The starting design was a 63-residue minibinder directed at the rRNA maturation RNase YbeY from endosymbiont GvMRE of Glomus versiforme. All structures and outcomes described here were computed rather than measured.

Target sequence: MAIKLKNKLKKTAQLVEKNANLDQKRNWFLNLILIDEKESQELNKQYRQKNYPADVLTFPFAYLYHENIDNCEDLGDIFVCYPLVKNHIQEFQTSFDEEICLIFTHGMLHLLGYNHQKEDEKKIMFDLQDKTLAKINWEYS

Starting design: MSVLKIVKKFRKFFKKFKKKYGNEGLNLFMVIIVPDGLEAFSFDMTPEQEKEFKKFVKKVKKE

Backbone model:
Amino acid sequence: MAIKLKNKLKKTAQLVEKNANLDQKRNWFLNLILIDEKESQELNKQYRQKNYPADVLTFPFAYLYHENIDNCEDLGDIFVCYPLVKNHIQEFQTSFDEEICLIFTHGMLHLLGYNHQKEDEKKIMFDLQDKTLAKINWEYS
Amino acid sequence: MSVLKIVKKFRKFFKKFKKKYGNEGLNLFMVIIVPDGLEAFSFDMTPEQEKEFKKFVKKVKKE
């Protein structure tokens, strides 16, 4: 992984932490895993009962049940289907860094308990995504 | 080794790592696993912590 992408992912995570009001609880962990379509389909089948790959799958751990997660809590896992991200780059002519950071932001917000099932929930979550991504420097073109 | 087994190994390692070193100087711990191999990264580690992390990553790669 390129050093610049690692820095953008660190910046993204810090911005999500700030924008979701987690800055007092700076000791938290997550796993970001880039998988192929076969692995994504296997996970999606095992946990969601769907026989197709998903572009992102999130598995939150300690956050959801009002447990005290303020001291270096394990947020959970974000699985990203790398080939599906590459298809988005070709189709929409965006950069790999942009698509990875977008998907990571989305997944991290899911780990924090946000969702987009209802219209007000969708607006809140996507406003946080937009706010986060607007602060990232994409100047490499 | 399956991706879920790898994730479980890193999660267990991180819990032990946190107990040993506490929370100071460790703001974000992010493991990135790629399709054609294992690439594991973390941020804000001391040289001692990084050495221990790299040793663990090598062990996981052998399995």
């Amino acid at each position: 992984m390129a050093i610049k992408l690692k820095n953008k992912l660190k910046k993204t995570a810090q911005l999500v932490e700030k924008n979701a009001n987690l800055d007092q609880k700076r000791n938290w962990f997550l796993n970001l895993i880039l998988i192929d379509e076969k692995e994504s389909q296997e996970l999606n089948k095992q946990y969601r009962q769907k026989n197709y790959p998903a572009d992102v799958l999130t598995f939150p751990f300690a956050y959801l049940y009002h447990e005290n997660i303020d001291n270096c809590e394990d947020l959970g896992d974000i699985f990203v289907c790398y080939p599906l991200v590459k298809n988005h780059i070709q189709e929409f002519q965006t950069s790999f860094d942009e698509e990875i950071c977008l998907i990571f932001t989305h997944g991290m917000l899911h780990l924090l308990g946000y969702n987009h099932q209802k219209e007000d929930e969708k607006k809140i979550m996507f406003d946080l995504q937009d706010k986060t991504l607007a602060k990232i420097n994409w100047e490499y073109s | 080794m399956s991706v879920l087994k790898i994730v479980k190994k890193f999660r267990k390692f991180f819990k032990k790592f946190k107990k040993k070193y506490g929370n100071e100087g460790l703001n974000l711990f992010m493991v990135i696993i790629v399709p054609d191999g294992l690439e594991a990264f973390s941020f804000d580690m001391t040289p001692e912590q990084e050495k221990e992390f790299k040793k663990f990553v090598k062990k996981v790669k052998k399995e």

The binder's first strand lay alongside a target strand, with binder F29, V31 and I33 hydrogen bonding to the backbone of target L30, L32 and L34. Binder M30 and I32 rested on a hydrophobic patch that included target L9. From the binder's first helix, V3 and V7 contacted target I33, F14 met target F29, and R11 formed salt bridges with target D74 and D77. Binder F41 and F43 lay against target K6 and K10. Each candidate was made from, and compared with, the best design up to that point, called the working design.

## Candidate 1: F43->Q

Binder F43, in a loop, rested against target K10. The binder with F43->Q was predicted to match the working design. Glutamine left K10 and only grazed target Q14 and E17, suggesting that the aromatic contact contributed little in this pose. The mutation was not kept.

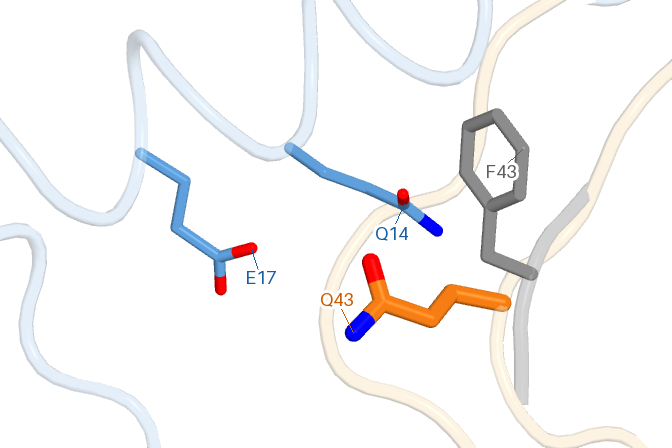
F43->Q near target Q14 and E17, with the old binder laid onto the new pose, the old side chain gray, the new one orange and target residues blue. Each close-up shows one of several predicted models, with close polar atoms joined by dashes; a bond that most other predictions lack is treated as absent in the text.

## Candidate 2: F10->L

Binder F10, in the first helix, made only marginal contact with target N31. F10->L had no appreciable effect on predicted binding and was not retained. Leucine had no stable target contact, while binder E39 gained a hydrogen bond to the backbone of target M1. Position 10 appeared to be peripheral.

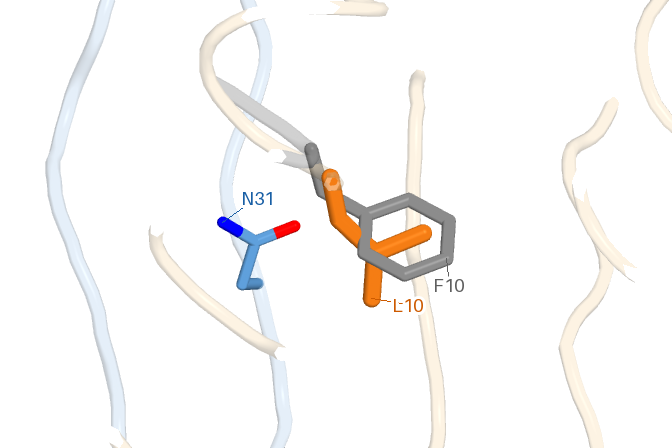
F10->L beside target N31.

## Candidate 3: K18->A

Binder K18, further along that helix, brushed target N71 and E73. With K18->A, the binder was expected to bind about equally well. Alanine settled against target C72, probably exchanging one minor contact for another. Lysine was kept.

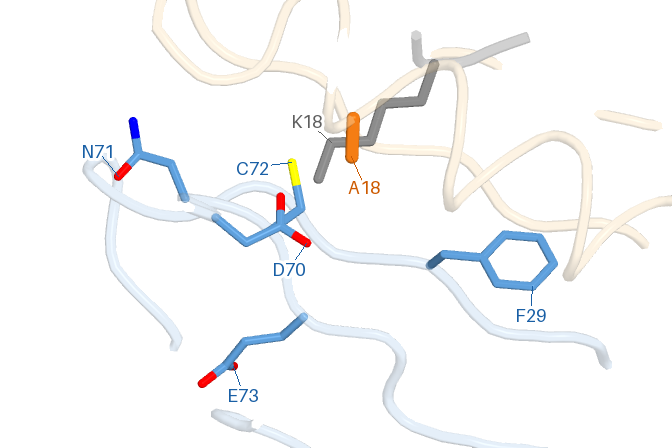
K18->A with target N71, C72 and E73.

## Candidate 4: L4->M

Binder L4, near the start of the first helix, lay at the limit of contact with target F79. The L4->M variant and the working design were predicted to bind about the same. The longer, flexible methionine did pack against F79, but this apparently added too little, and the working design stood.

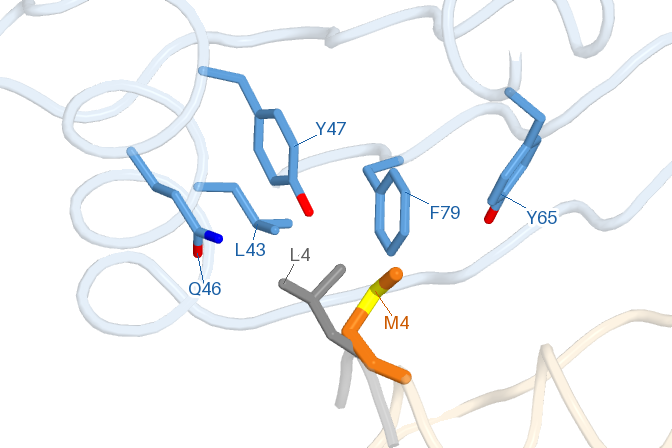
L4->M with target L43, Y47 and F79.

## Candidate 5: N23->K and V31->A

Binder N23, in the loop before the first strand, grazed target N27 and N71. Binder V31 lay against target N31 and paired with the backbone of target L32. The likely result of these mutations was no change in binding, and neither was kept. K23 found no lasting partner. A31 lost the side-chain contact but hydrogen bonded to the backbone of target L30 and L32, so continued strand pairing may explain the tolerance.

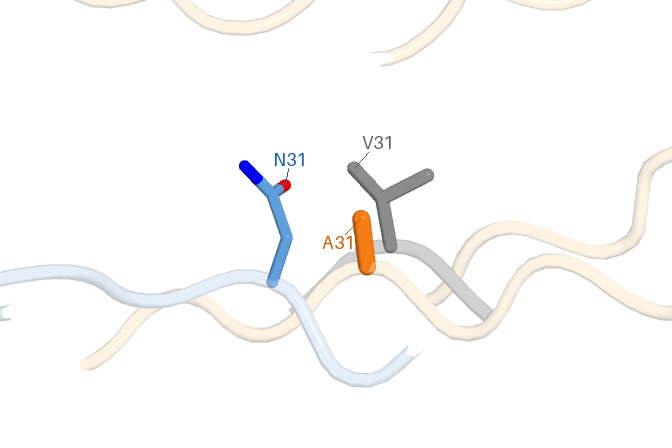
V31->A beside target N31.

## Candidate 6: N23->H

Binder N23, with its slight contacts to target N27 and N71, was next mutated alone. According to the model, N23->H likely had no effect on binding. Histidine only skimmed target K25 and N27, consistent with a minor role for this side chain. A salt bridge appeared between binder K15 and target E67, but the working design was unchanged.

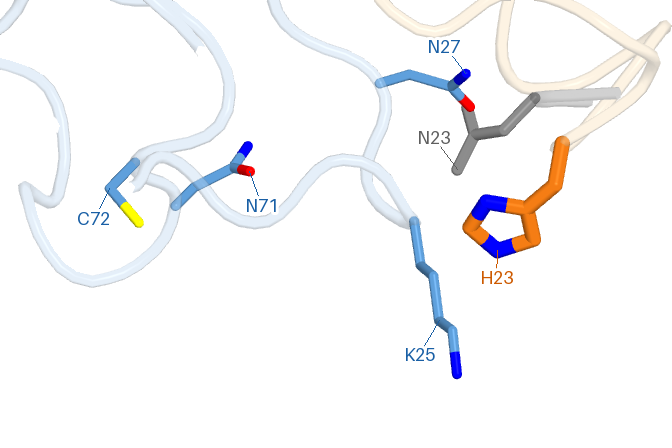
N23->H near target K25, N27 and N71.

## Candidate 7: I32->V

Binder I32, on the first strand, contacted target M1, L9 and L32. The binder with I32->V was predicted to perform on a par with the working design. The shorter valine hardly reached even target L32, and binder E39 bonded to the backbone of target M1. The contacts did not clearly explain why the lost packing cost so little. Isoleucine was retained.

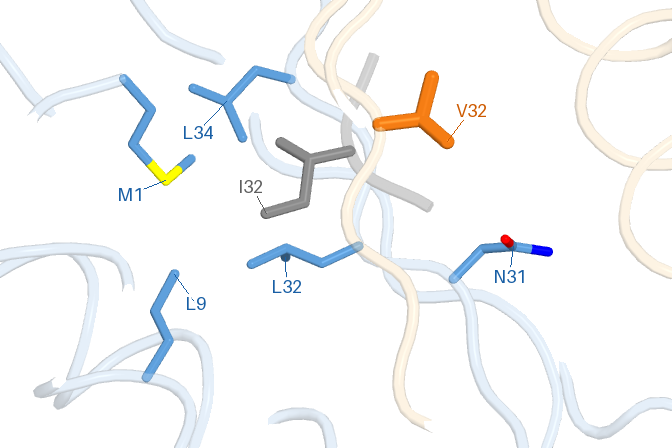
I32->V with target M1, L9 and L32.

## Candidate 8: F43->Y

This mutation added a hydroxyl to binder F43, the ring lying on target K10. F43->Y left predicted binding essentially unchanged and was not adopted. Tyrosine kept K10 and reached target Q14, and binder N23 hydrogen bonded to target N27. As with glutamine, this edge of the site seemed to accept a polar group without rewarding it.

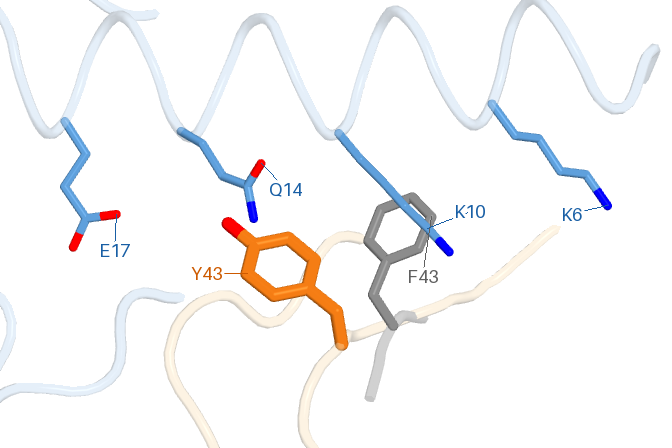
F43->Y with target K10 and Q14.

## Candidate 9: F14->M and F41->L

Binder F14, in the first helix, lay on target F29, and binder F41, in the second strand, on target K6. With F14->M and F41->L, the binder was expected to bind about as well as before. Both replacements kept those partners, suggesting that nonaromatic hydrophobic side chains could serve. Binder N23 bonded to target N27, and binder R11 stopped packing on target D74. Neither mutation was carried forward.

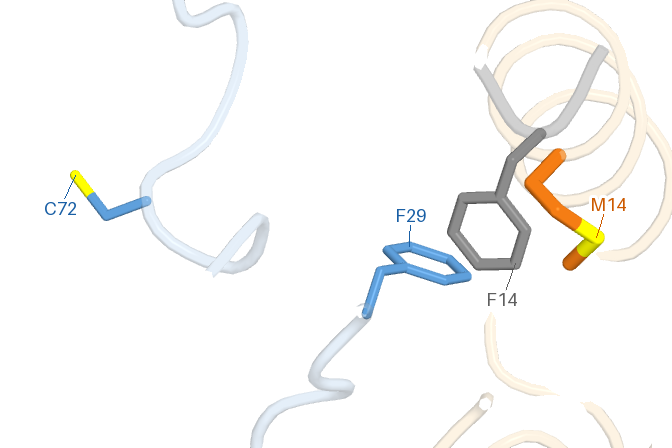
F14->M with target F29 and C72.

## Candidate 10: K18->L and F43->Y

Binder K18 had glancing contacts with target N71 and E73, and binder F43 leaned on target K10. This variant and the working design had similar predicted binding, so neither mutation was kept. The pose nevertheless shifted. L18 met target F29, while Y43 contacted target K6 and K10 and hydrogen bonded to the K6 backbone. Binder E24 and G25 gained hydrogen bonds to target N27 and R26, but binder L28 left target W28 and binder M30 left target L30 and F104. Gains and losses plausibly cancelled.

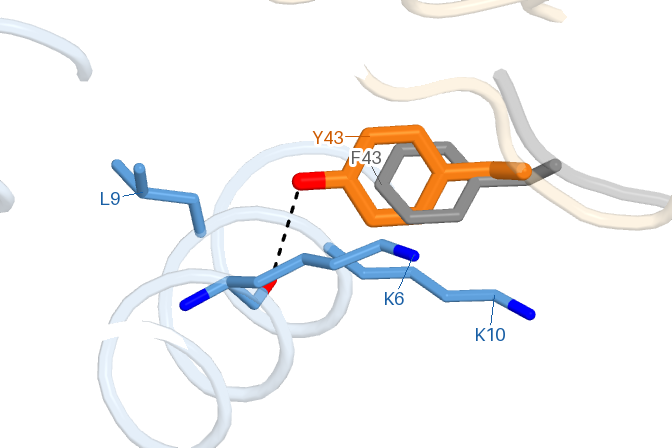
F43->Y with target K6, L9 and K10.

## Candidate 11: L28->P

Binder L28, in the loop leading into the first strand, rested on target W28. The likely result of L28->P was much better binding, and this candidate became the working design. Proline kept the W28 contact and gained a backbone hydrogen bond with target L30. Binder F43 also reached target K6, while binder P35 left target Y82. Because its ring restricts the backbone, proline may have held the loop in a shape suited to strand pairing.

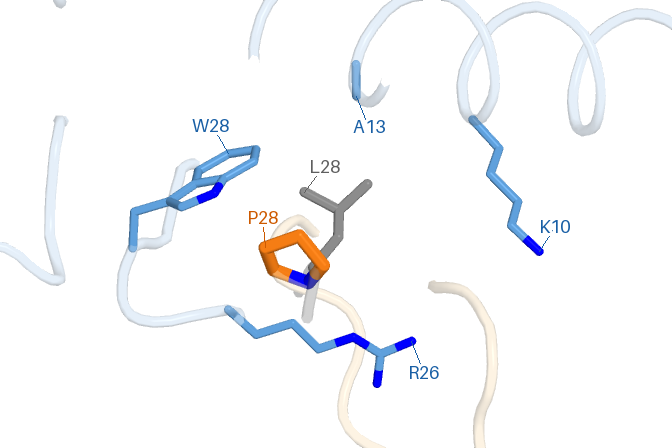
L28->P with target K10, R26 and W28.

## Candidate 12: P35->K and F43->Q

Binder P35, just past the first strand, now contacted target I35 and D36, and binder F43 contacted target K6 and K10. According to the model, P35->K with F43->Q likely diminished binding, and both were discarded. K35 formed a salt bridge with target E39, packed on target I35 and paired with the backbone of target L34. Q43 retained K10 but lost K6. Losing proline's rigidity or the aromatic packing may have outweighed the gains. F43->Q had been neutral only in an earlier design, so neither mutation could be singled out.

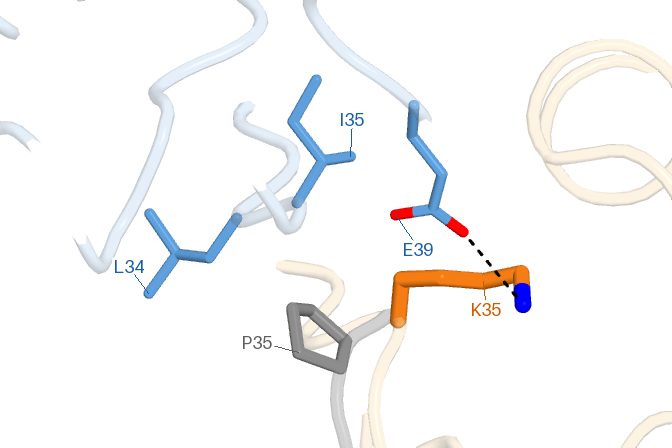
P35->K with target L34, I35 and E39, the old binder laid onto the new pose.

## Candidate 13: K8->G

Binder K8, in the first helix, had no persistent target contact. The binder with K8->G was predicted to match the working design. Glycine likewise made no contact, and its tendency to destabilize helices had no evident cost at the interface. The mutation was not kept.

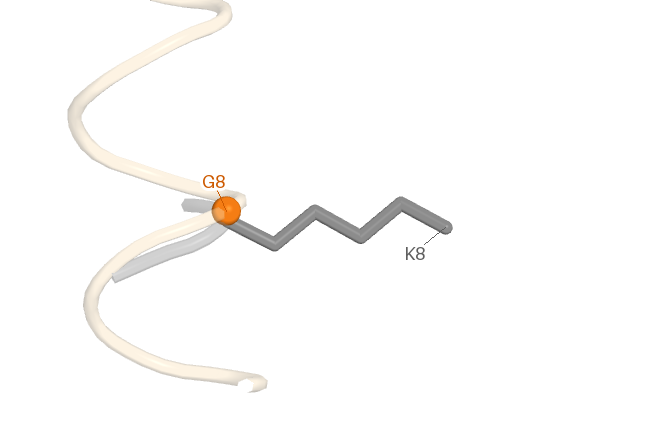
K8->G, with no target residue close enough to be drawn.

## Candidate 14: L4->M and V31->F

In the working design, binder L4 touched target L43, and binder V31 touched target L32. Together, L4->M and V31->F improved predicted binding, and both were carried forward. M4 spanned target L43, Y47 and F79. F31 packed against target F29 and hydrogen bonded to the backbone of target L30 and L32. Binder N23 and N27 also engaged target R26, and binder P28 reached target K10. The larger side chains probably covered the hydrophobic surface more fully. Neither was tested alone in this background, so the gain belonged to the pair.

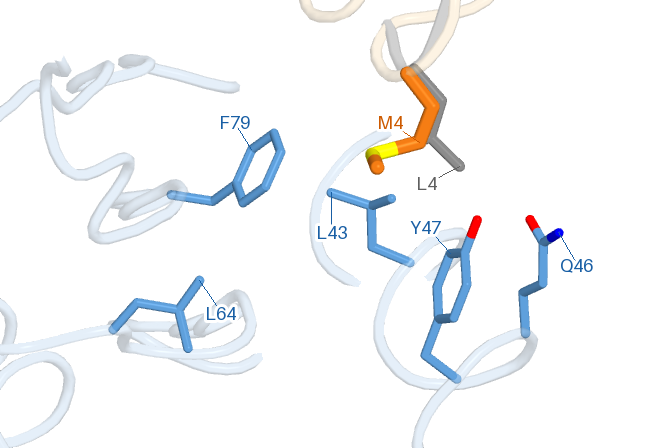
L4->M with target L43, Y47 and F79.

## Candidate 15: P28->A

Binder P28 now sat against target K10 and W28. With P28->A, the binder was expected to bind far worse, and proline was retained. Alanine kept only W28. Despite some new contacts elsewhere, binder N23 lost its hydrogen bond to target R26, and binder M4 left target Y47. Leucine and alanine both touched W28 yet fared worse than proline, which supported a role for backbone restraint.

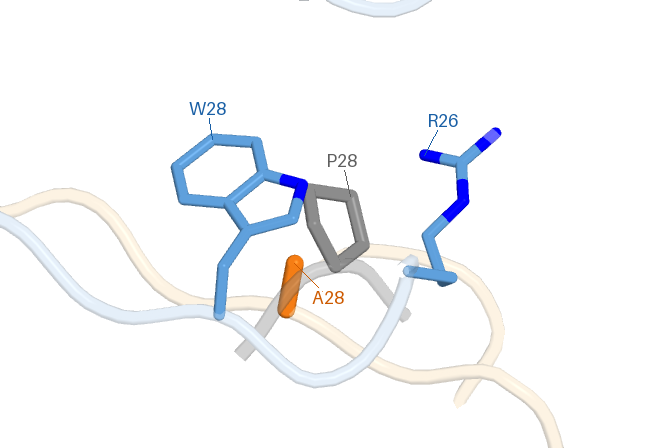
P28->A with target R26 and W28, the old binder laid onto the new pose.

## Candidate 16: R11->K

Binder R11 packed on target F61 and D74 and formed salt bridges with target D74 and D77. The R11->K variant was predicted to bind much more weakly than the working design and was dropped. Lysine preserved the salt bridges but not the packing, and the backbone hydrogen bonds from binder N23 and L26 to target R26 disappeared. Charge alone seemed insufficient, perhaps because arginine's broad, flat guanidinium group also helped to position the helix.

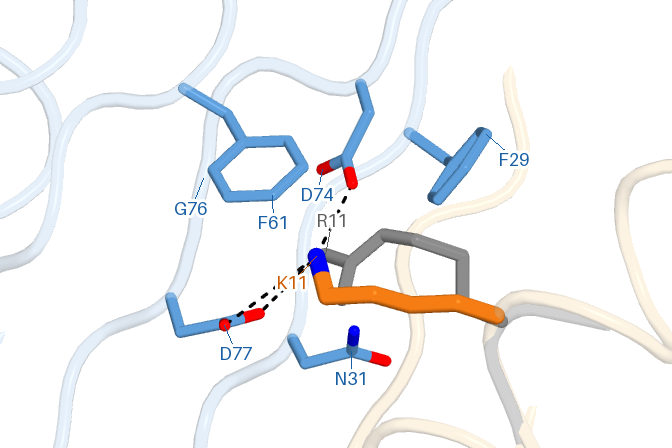
R11->K with target F61, D74 and D77.

## Candidate 17: L26->G

Binder L26, in the loop before the first strand, hydrogen bonded through its backbone to target R26. The likely result of L26->G was much worse binding, so leucine stayed. Glycine had no stable target contact, binder N23 and N27 released target R26, and binder P28 left target K10. Although the original contact was through the backbone, glycine's flexibility probably unsettled the whole loop.

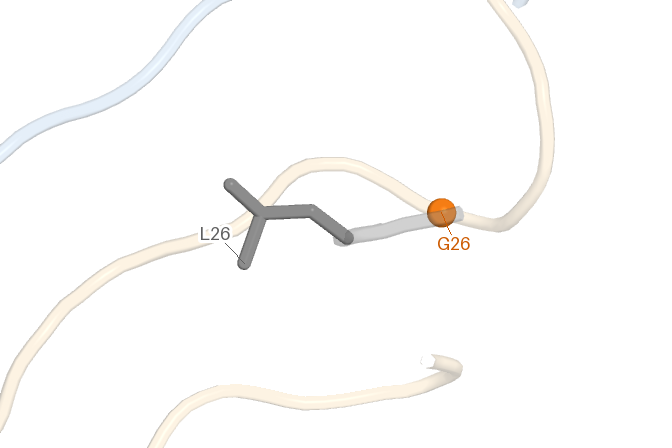
L26->G, with the old binder laid onto the new pose and no target residue close enough to be drawn.

## Candidate 18: K8->R

Binder K8 still lacked a regular partner on the target. According to the model, K8->R likely had no effect on binding. Arginine reached target Y65, but together with the glycine result this suggested that position 8 mattered little. The working design was unchanged.

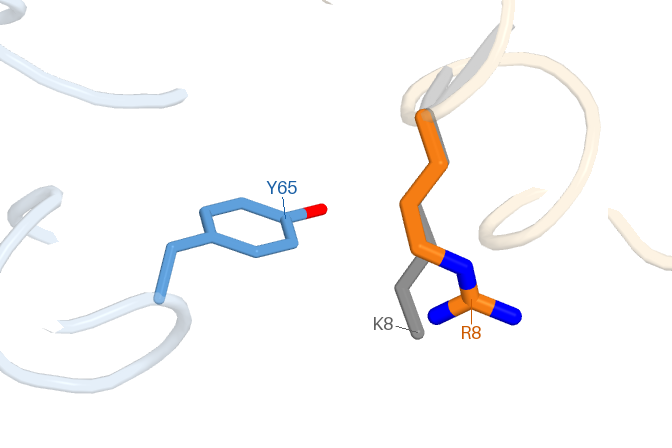
K8->R beside target Y65.

## Candidate 19: M30->V

Binder M30, on the first strand, rested on target L30 and F104. The binder with M30->V was predicted to underperform the working design by a wide margin and was not kept. Valine retained both partners and added target W28, but binder N23 and L26 lost their bonds to target R26, and binder M4 left target Y47. The local contacts alone did not explain the drop. A short, branched side chain may have seated the strand differently, disturbing distant contacts.

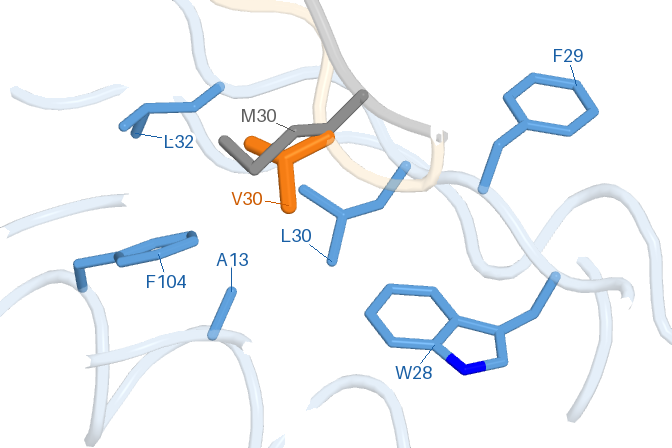
M30->V with target W28, L30 and F104.

## Final design and the target's preferences

The best design overall was candidate 14, carrying L4->M, L28->P and V31->F. It was predicted to bind far better than the starting design, with a confidently modelled interface.

Final design: MSVMKIVKKFRKFFKKFKKKYGNEGLNPFMFIIVPDGLEAFSFDMTPEQEKEFKKFVKKVKKE

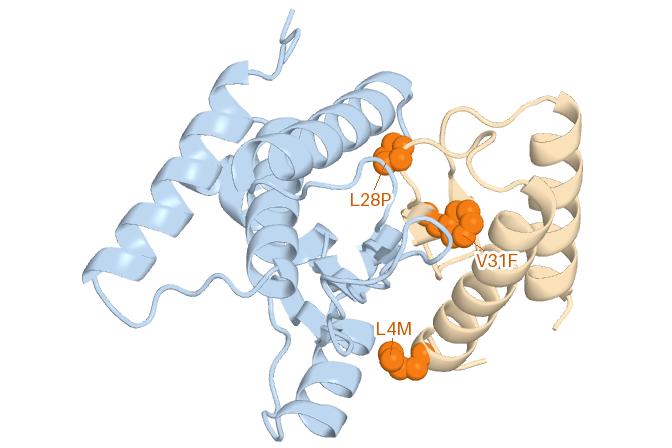
The final complex, with the target pale blue, the binder pale orange and the side chains that differ from the start shown as orange spheres.

The predictions favored a binder strand paired with target L30, L32 and L34, entered through a restrained loop. That loop did best with proline at binder position 28, against target K10 and W28, and leucine rather than glycine at 26. Every large predicted loss included the binder's N23 backbone bond to target R26, marking this loop contact as one to preserve.

Methionine was preferred at binder position 30, against target L30 and F104, and arginine at 11, against target F61, D74 and D77. Larger hydrophobic residues were favored as a pair at binder positions 4 and 31, with methionine on target L43, Y47 and F79 and phenylalanine on target F29. Binder positions 8, 10, 18 and 23 tolerated the side chains tried, and extra peripheral contacts brought no predicted benefit. The predictions argued against loosening the loop with P28->A or L26->G, against combining P35->K with F43->Q, and against R11->K and M30->V, which preserved charge or hydrophobicity but changed shape.